Researcher: The target is the major membrane immunogen, a membrane-anchored lipoprotein from Polynucleobacter: MNKYTILIMLFSTCLIAACSKSDNTKLSAEKSLELSKKCSDQSIIAFKQLGFKVGTTDFYENHYNNKLNKCFILIQSPIATASANKQLIDAFELKSYAYWEVRFDNKKLENAFQVCEITIPNEPKKLCKSADDFDKFVSAYMNE

The starting binder is a nanobody: EVQLVESGGGLVQAGGSLRLSCVASGITIEGKFMAWYRQPPGNERDWVATIGSKSTRYADSVKGRFTVSRDNAKNTLYLQMNSLEPEDTATYYCWDMSYLIWGQGTLVTVSS

A model of the two together, with the target as the first chain:
Amino acid sequence: MNKYTILIMLFSTCLIAACSKSDNTKLSAEKSLELSKKCSDQSIIAFKQLGFKVGTTDFYENHYNNKLNKCFILIQSPIATASANKQLIDAFELKSYAYWEVRFDNKKLENAFQVCEITIPNEPKKLCKSADDFDKFVSAYMNE
Amino acid sequence: EVQLVESGGGLVQAGGSLRLSCVASGITIEGKFMAWYRQPPGNERDWVATIGSKSTRYADSVKGRFTVSRDNAKNTLYLQMNSLEPEDTATYYCWDMSYLIWGQGTLVTVSS
């Protein structure tokens, strides 16, 4: 009976180390997938609540940012008539992190007026300098 | 200077295929929302497809027949058009919303 106890201890020690590493990796992957699914579900709710319409040229992508533990929705609303915009928003709190907009003058793209703002909650608002600055900023949130 | 240059259009018989290219310069298209539009003769521009950083979306009229993709190393956007129909006849434009620019377009004519 005691040789099985020693074998179990050695087996348990090796299995605990391997299982702990494998279990932590599997649990982290499973948790990450679960959070991504919750983020996806919430993102379509946020999209509609913000007044955007599924099945139109309005477009979004979502991402659960593991470092910030936040679900982000990046919304693009290309224009048919008057304006186009991009917004980075916390999908649960509906708080804006960045906002970019162009407004057409008489439906002419060459005379467009641009707004670019970084609006991280609890930080001073900043103006971004270009569409490239906006894209770089949001990439950090959408790829972590 | 930011430019988008479309190519690959031409005359094709119904049921045929074409691959359109849009070469970007002055911007990097990796990870950006880019789109294809088309303008049928005598009509307004219609949305065709959008590519984001990790997803794509298509107008109902082209789903299953058209595929948008990009090659980041070549800074080029593609539209693969299969099972072409005469109703696909249009000038095709790529578009970048961030700079509000269009290419000059490439004409696709699908004959019966």

Numbering is sequential along each chain, with no antibody scheme. What is the site?

Modeller: All structures and outcomes here are computed predictions, untested by experiment. The binder's CDR2 hydrogen-bonds to the target strand around Glu61, while Phe33 in CDR1 rests against target Phe59, Glu61, Leu74 and Gln76. CDR3 reaches a hydrophobic target patch of Val102, Phe104 and Leu109. Binder Lys32 forms salt bridges with the target's helical Asp132 and Asp135.

Researcher: Explain what F33L+G52R does to binding.

Modeller: It is predicted to impair binding severely, and the candidate cannot be placed reliably. Leucine removes the ring of binder Phe33, while arginine adds bulk where Gly52 in CDR2 grazes target Phe59 and Glu61. Lost packing and crowding are both plausible causes. The starting design remains the incumbent.

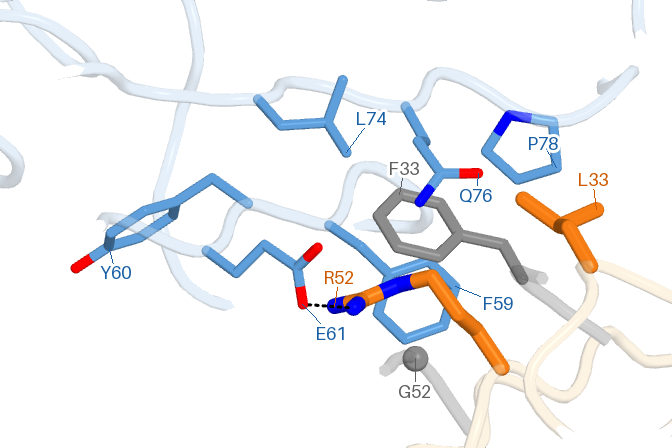
F33L+G52R near target Phe59, Glu61, Leu74 and Gln76, with old side chains gray, new ones orange and target residues blue. Throughout, dashed lines are the polar contacts of just the one model drawn; a bond that most other predictions lack is treated as absent in the text.

Researcher: Can you tell me whether S55G+L100P improves or worsens binding?

Modeller: It worsens predicted binding, leaving no dependable pose. Binder Ser55 gives up the hydroxyl that bonds to target Glu61, and proline replaces Leu100, the CDR3 residue on the hydrophobic patch. Either could also disturb its loop's shape. Neither is kept.

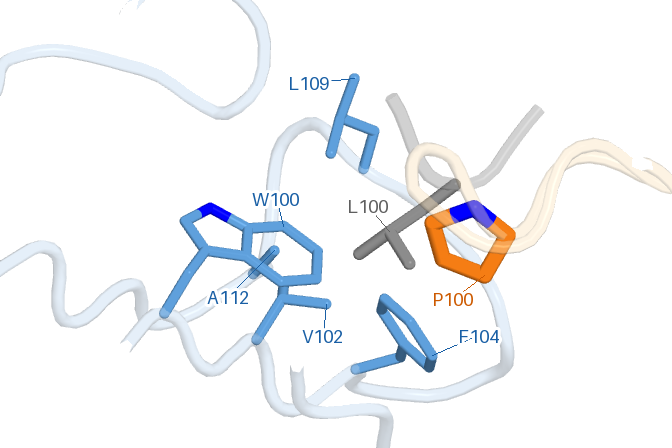
L100P near target Val102, Phe104 and Leu109.

Researcher: I'm worried F33L+S55G might wreck binding. Should I be?

Modeller: Binding is predicted to worsen, so the incumbent stays. The pose is too uncertain to describe, but the binder's Phe33 ring and Ser55 hydroxyl both meet target Glu61, and removing them may loosen the hold on that strand.

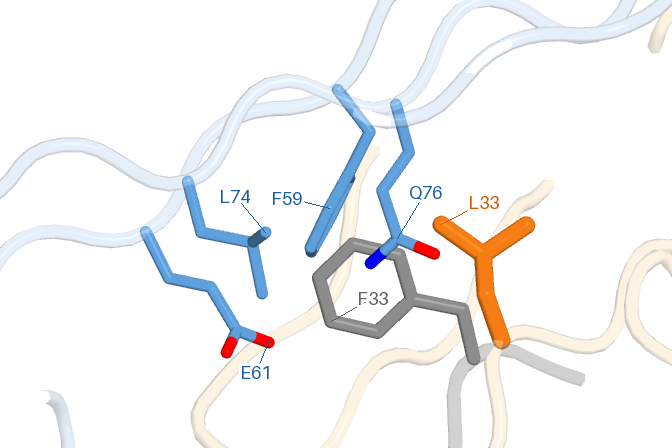
F33L near target Phe59, Glu61, Leu74 and Gln76.

Researcher: I'm curious whether F33M+S55W+R57Q holds the target more firmly than the incumbent does.

Modeller: No, less firmly in the model, so it is dropped. Binder Met33 touches target Gln76 and Lys86, leaving Phe59, Glu61 and Leu74. Binder Trp55 trades the serine's bonds to target Glu61 for packing on Phe59, while binder Gln57 loses the arginine's contact with that ring. The pose shifts, and binder Ser53 and Lys54 lose their backbone bonds to target Glu61. New contacts around the hydrophobic patch apparently fail to compensate.

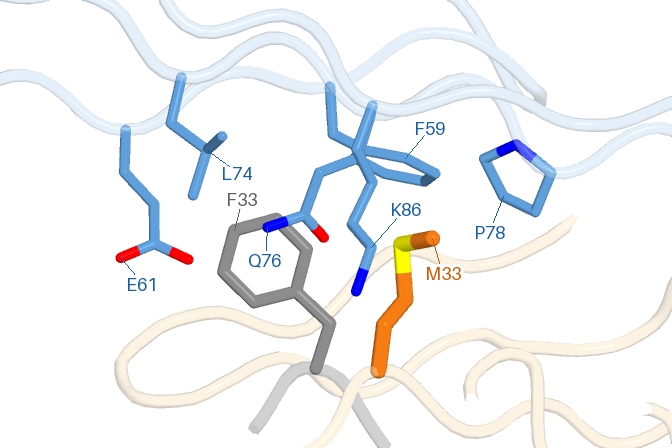
F33M near target Phe59, Glu61, Gln76 and Lys86.

Researcher: What does F33W+R57Q do to binding?

Modeller: It enhances predicted binding and becomes the incumbent. Binder Trp33 keeps the phenylalanine's contacts, adds target Tyr60 and hydrogen-bonds to Glu61; an indole offers both a broader face and an NH donor. Binder Gln57 still lies against target Phe59, while touching Gly55 and bonding to the backbone of Thr56 and Asp58 in the adjoining target loop. Binder Lys54 loses its bond to target His63. Either substitution could account for the gain.

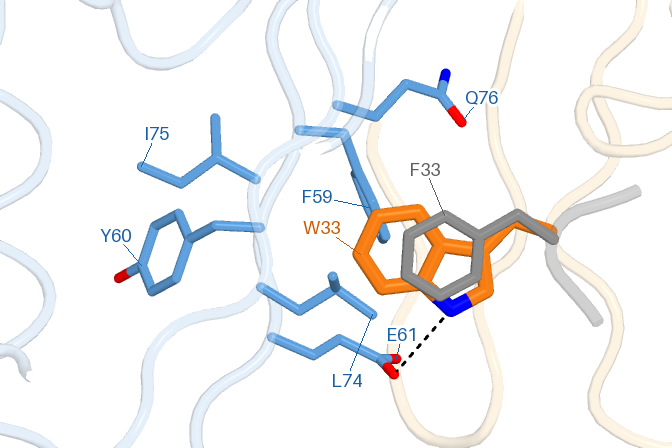
F33W near target Phe59, Tyr60, Glu61 and Gln76.

Researcher: Does S53N+Q57S improve or worsen binding?

Modeller: Neither; the prediction looks neutral, and the incumbent stands. Binder Asn53 retains only the backbone bond to target Glu61. Binder Ser57 still touches target Phe59 but no longer bonds to the loop. This suggests that the lost side-chain bonds are dispensable here.

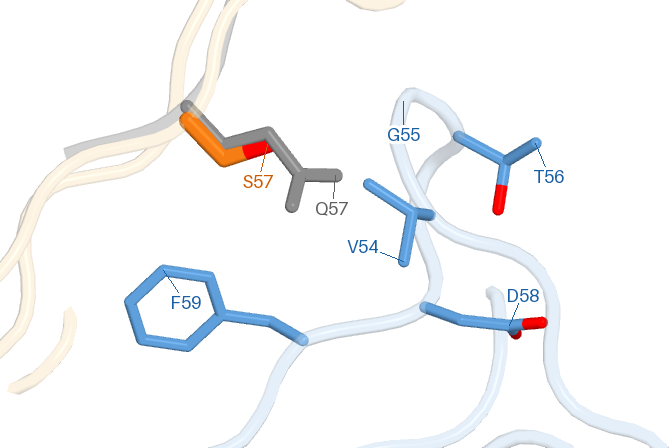
Q57S near target Gly55, Thr56, Asp58 and Phe59.

Researcher: Should I worry that S53A+M97P might wreck binding?

Modeller: No, it is expected to enhance binding, and both substitutions carry forward. Binder Ala53 keeps the backbone bond to target Glu61 without the serine's hydroxyl. In CDR3, Met97 rests on target Gln76, Ala84 and Lys86, whereas proline only skims Gln76, Ala84 and Trp100. These contacts don't explain the gain, though proline might stiffen the loop usefully.

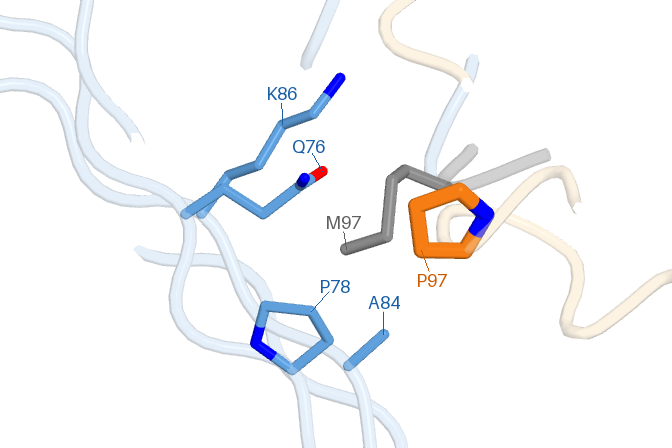
M97P near target Gln76, Pro78, Ala84 and Lys86.

Researcher: Does W33F+Q57N+Y99H leave the target more firmly bound?

Modeller: No, far less firmly by prediction, so the incumbent holds. Binder Phe33 reaches only target Phe59 and Gln76, without the indole's bond to Glu61. Of the glutamine's bonds to the target loop, the shorter asparagine keeps just that to Thr56. In CDR3, His99 bonds to target Asp132 but lacks the tyrosine's packing. Each smaller side chain may contribute to the loss.

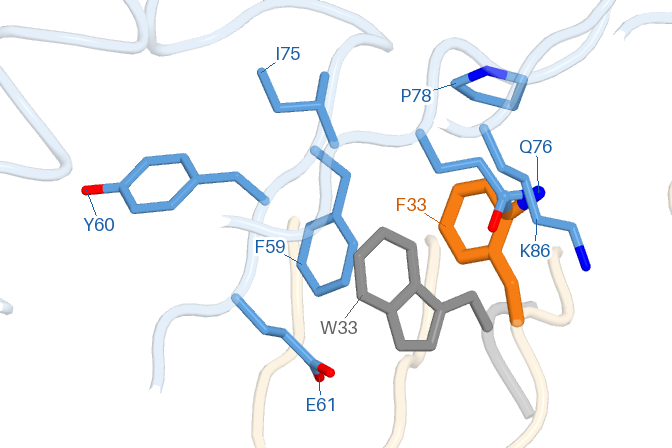
W33F near target Phe59, Glu61, Gln76 and Lys86.

Researcher: Explain the effect of T50R+T56Y.

Modeller: It greatly impairs modelled binding and is discarded. In CDR2, Thr50 sits against target Phe59, and the binder's Thr56 brushes the same ring. Larger residues may crowd it, but no trustworthy pose emerges to show that.

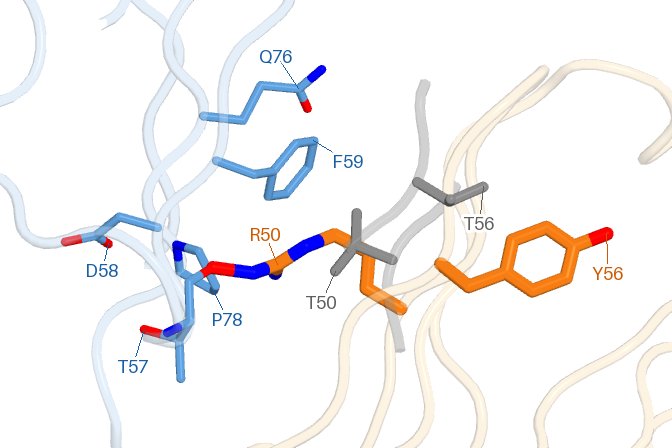
T50R+T56Y near target Thr57, Asp58 and Phe59.

Researcher: Is binding better or worse with G52R+Y58G?

Modeller: Far worse in the prediction, with no reliable placement, so nothing carries forward. Arginine again replaces binder Gly52, where there may be little room beside the target strand. Binder Tyr58 has no consistent target contact, but glycine there could make CDR2 too flexible.

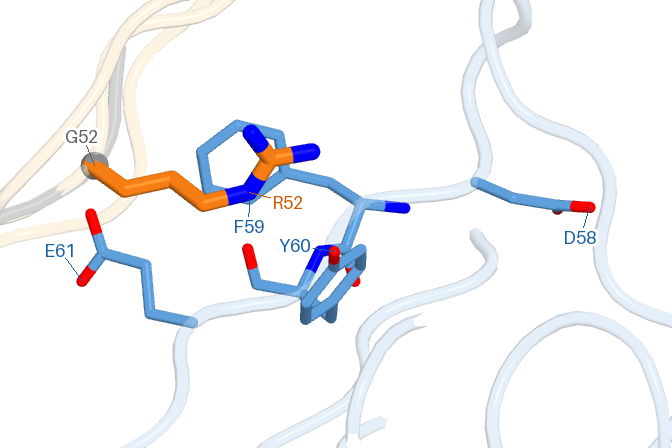
G52R, with the variant laid onto the earlier design's pose, near target Phe59, Tyr60 and Glu61.

Researcher: I'm worried about Q57Y+Y58R. Should I be?

Modeller: Yes, binding is predicted to worsen sharply, and the incumbent stays. Binder Gln57 currently bonds to the backbone of target Gly55, Thr56 and Asp58, where a rigid ring may fit poorly. Arginine at binder position 58 also adds positive charge near an acidic stretch of the target. With the pose unresolved, both explanations are tentative.

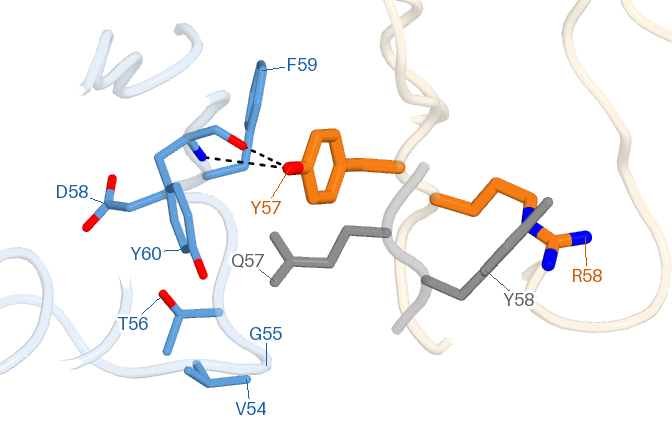
Q57Y+Y58R near target Gly55, Thr56, Asp58 and Phe59.

Researcher: I'm curious whether I29L+Y58D+P97S binds more firmly than the incumbent.

Modeller: Yes, more firmly as modelled, and it takes over. Binder Ser97 hydrogen-bonds to target Gln76, which proline only grazes. Binder positions 29, in CDR1, and 58 make no persistent target contact before or after. The new bond is the visible explanation, but loop shape or charge could matter too.

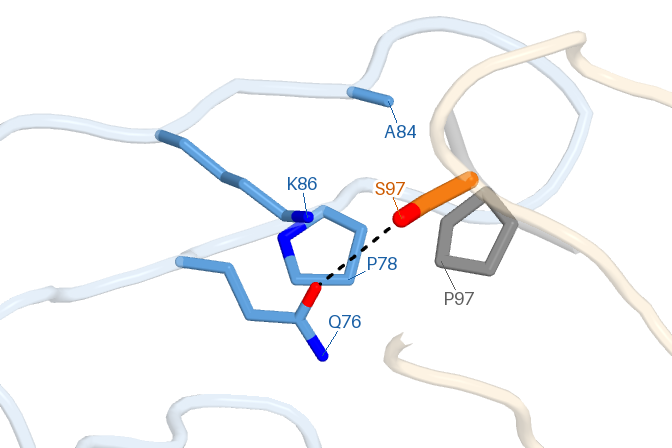
P97S near target Gln76, Pro78, Ala84 and Lys86.

Researcher: Explain what K54S+L100R does.

Modeller: It badly impairs predicted binding and is not kept. Binder Ser54 preserves the backbone bond to target Glu61 and adds a side-chain bond, but loses the lysine's packing there and its bond to the backbone of Asn62. Binder Arg100 bonds to the backbone of target Thr81 and keeps Phe104, but leaves Val102. Placing a charge on that hydrophobic patch may cost more than the new bonds repay.

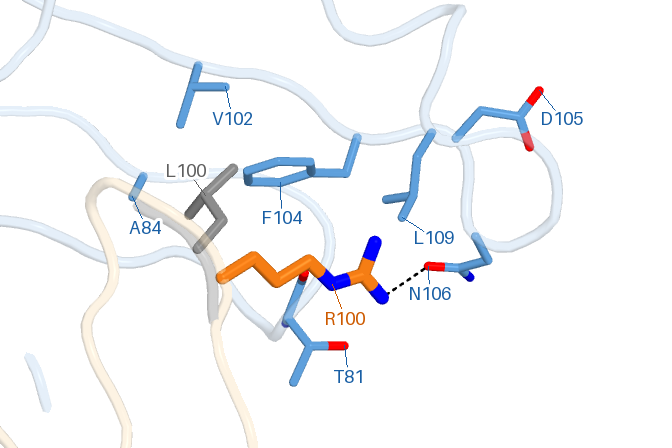
L100R near target Thr81, Val102 and Phe104.

Researcher: Can you tell me whether T50D+Y99R helps or hurts?

Modeller: It hurts greatly in the model, so the incumbent remains. Binder Arg99 replaces the tyrosine's hydrogen bond and packing with a salt bridge to target Asp132. Binder Asp50 still touches target Phe59, probably a poor neighbour for a carboxylate. Elsewhere, binder Trp33 loses its bond to target Glu61, and binder Trp47 and Gln57 lose packing and a hydrogen bond, respectively, with target Gly55.

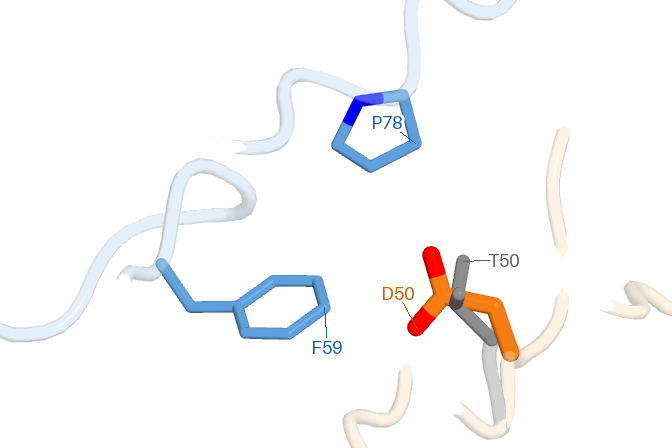
T50D, with the old binder laid onto the new pose, near target Phe59 and Pro78.

Researcher: Might G52A+A53Y+L100F wreck binding?

Modeller: Yes, predicted binding is far worse, with no settled pose, and the candidate is dropped. Every substitution adds bulk: binder positions 52 and 53 lie beside target Glu61, and binder Leu100 against target Val102 and Phe104. Crowding is plausible, but its source cannot be singled out.

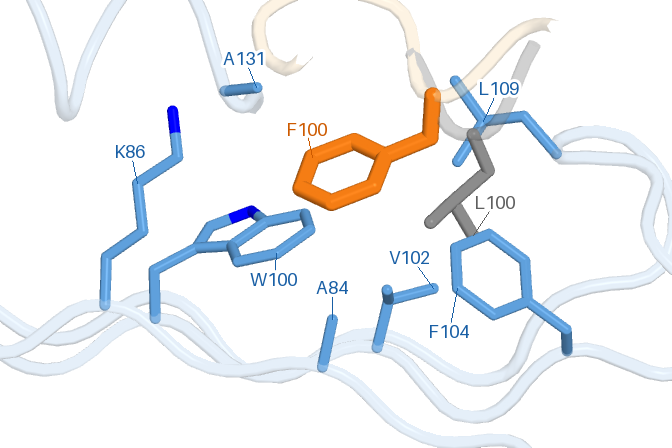
L100F near target Trp100, Val102, Phe104 and Leu109.

Researcher: Is the target held more firmly with T50M+S55R?

Modeller: No, less firmly by prediction, so neither is kept. Binder Met50 maintains contact with target Phe59. Binder Arg55 retains the backbone bond to target Glu61, touches Phe59 and bonds to the backbone of Tyr60. However, the serine's side-chain bond to Glu61 disappears, as does the bond from binder Gln57 to target Gly55. Longer side chains may disturb the fit of CDR2.

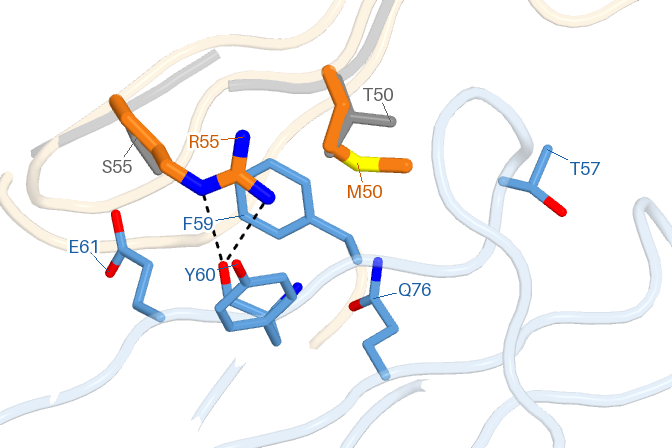
T50M+S55R near target Phe59, Tyr60 and Glu61.

Researcher: Which design is best overall?

Modeller: The one carrying I29L+F33W+S53A+R57Q+Y58D+M97S, which is predicted to bind far better than the start, through a confidently modelled interface: EVQLVESGGGLVQAGGSLRLSCVASGITLEGKWMAWYRQPPGNERDWVATIGAKSTQDADSVKGRFTVSRDNAKNTLYLQMNSLEPEDTATYYCWDSSYLIWGQGTLVTVSS

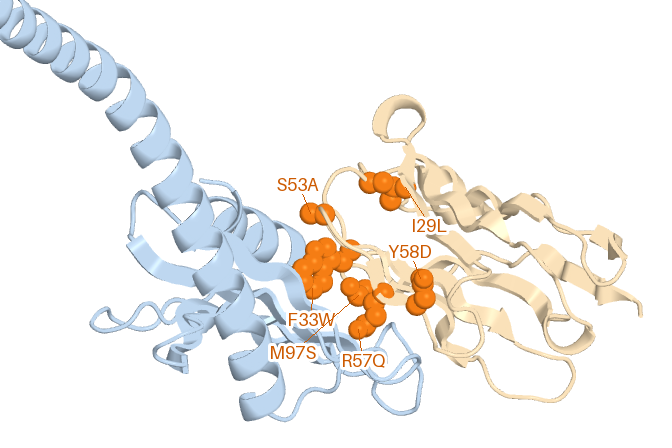
The whole final complex, with the target pale blue, the binder pale orange and side chains that differ from the start as orange spheres.

Researcher: What does this target want from a binder?

Modeller: The predictions favor a close fit around target Phe59 and Glu61. On the binder, that means a broad, hydrogen-bonding aromatic, Trp33, and backbone bonds from positions 53 to 55, with compact Thr50, Gly52, Ala53 and Ser55 alongside Lys54. Binder Gln57 and framework Trp47 meet the adjoining target loop, although serine appears tolerated at 57.

In CDR3, they favor a small polar Ser97 facing target Gln76, an aromatic Tyr99 bonding to target Asp132, and an aliphatic Leu100 on target Val102 and Phe104. Binder Lys32 supplies a positive partner for target Asp135, though no candidate varies it.

They disfavor shrinking binder position 33, adding bulk at 50, 52 or 55, removing the hydroxyl at 55, and placing charge against the target's hydrophobic surfaces. Since every candidate combines substitutions, these preferences for individual positions remain inferences.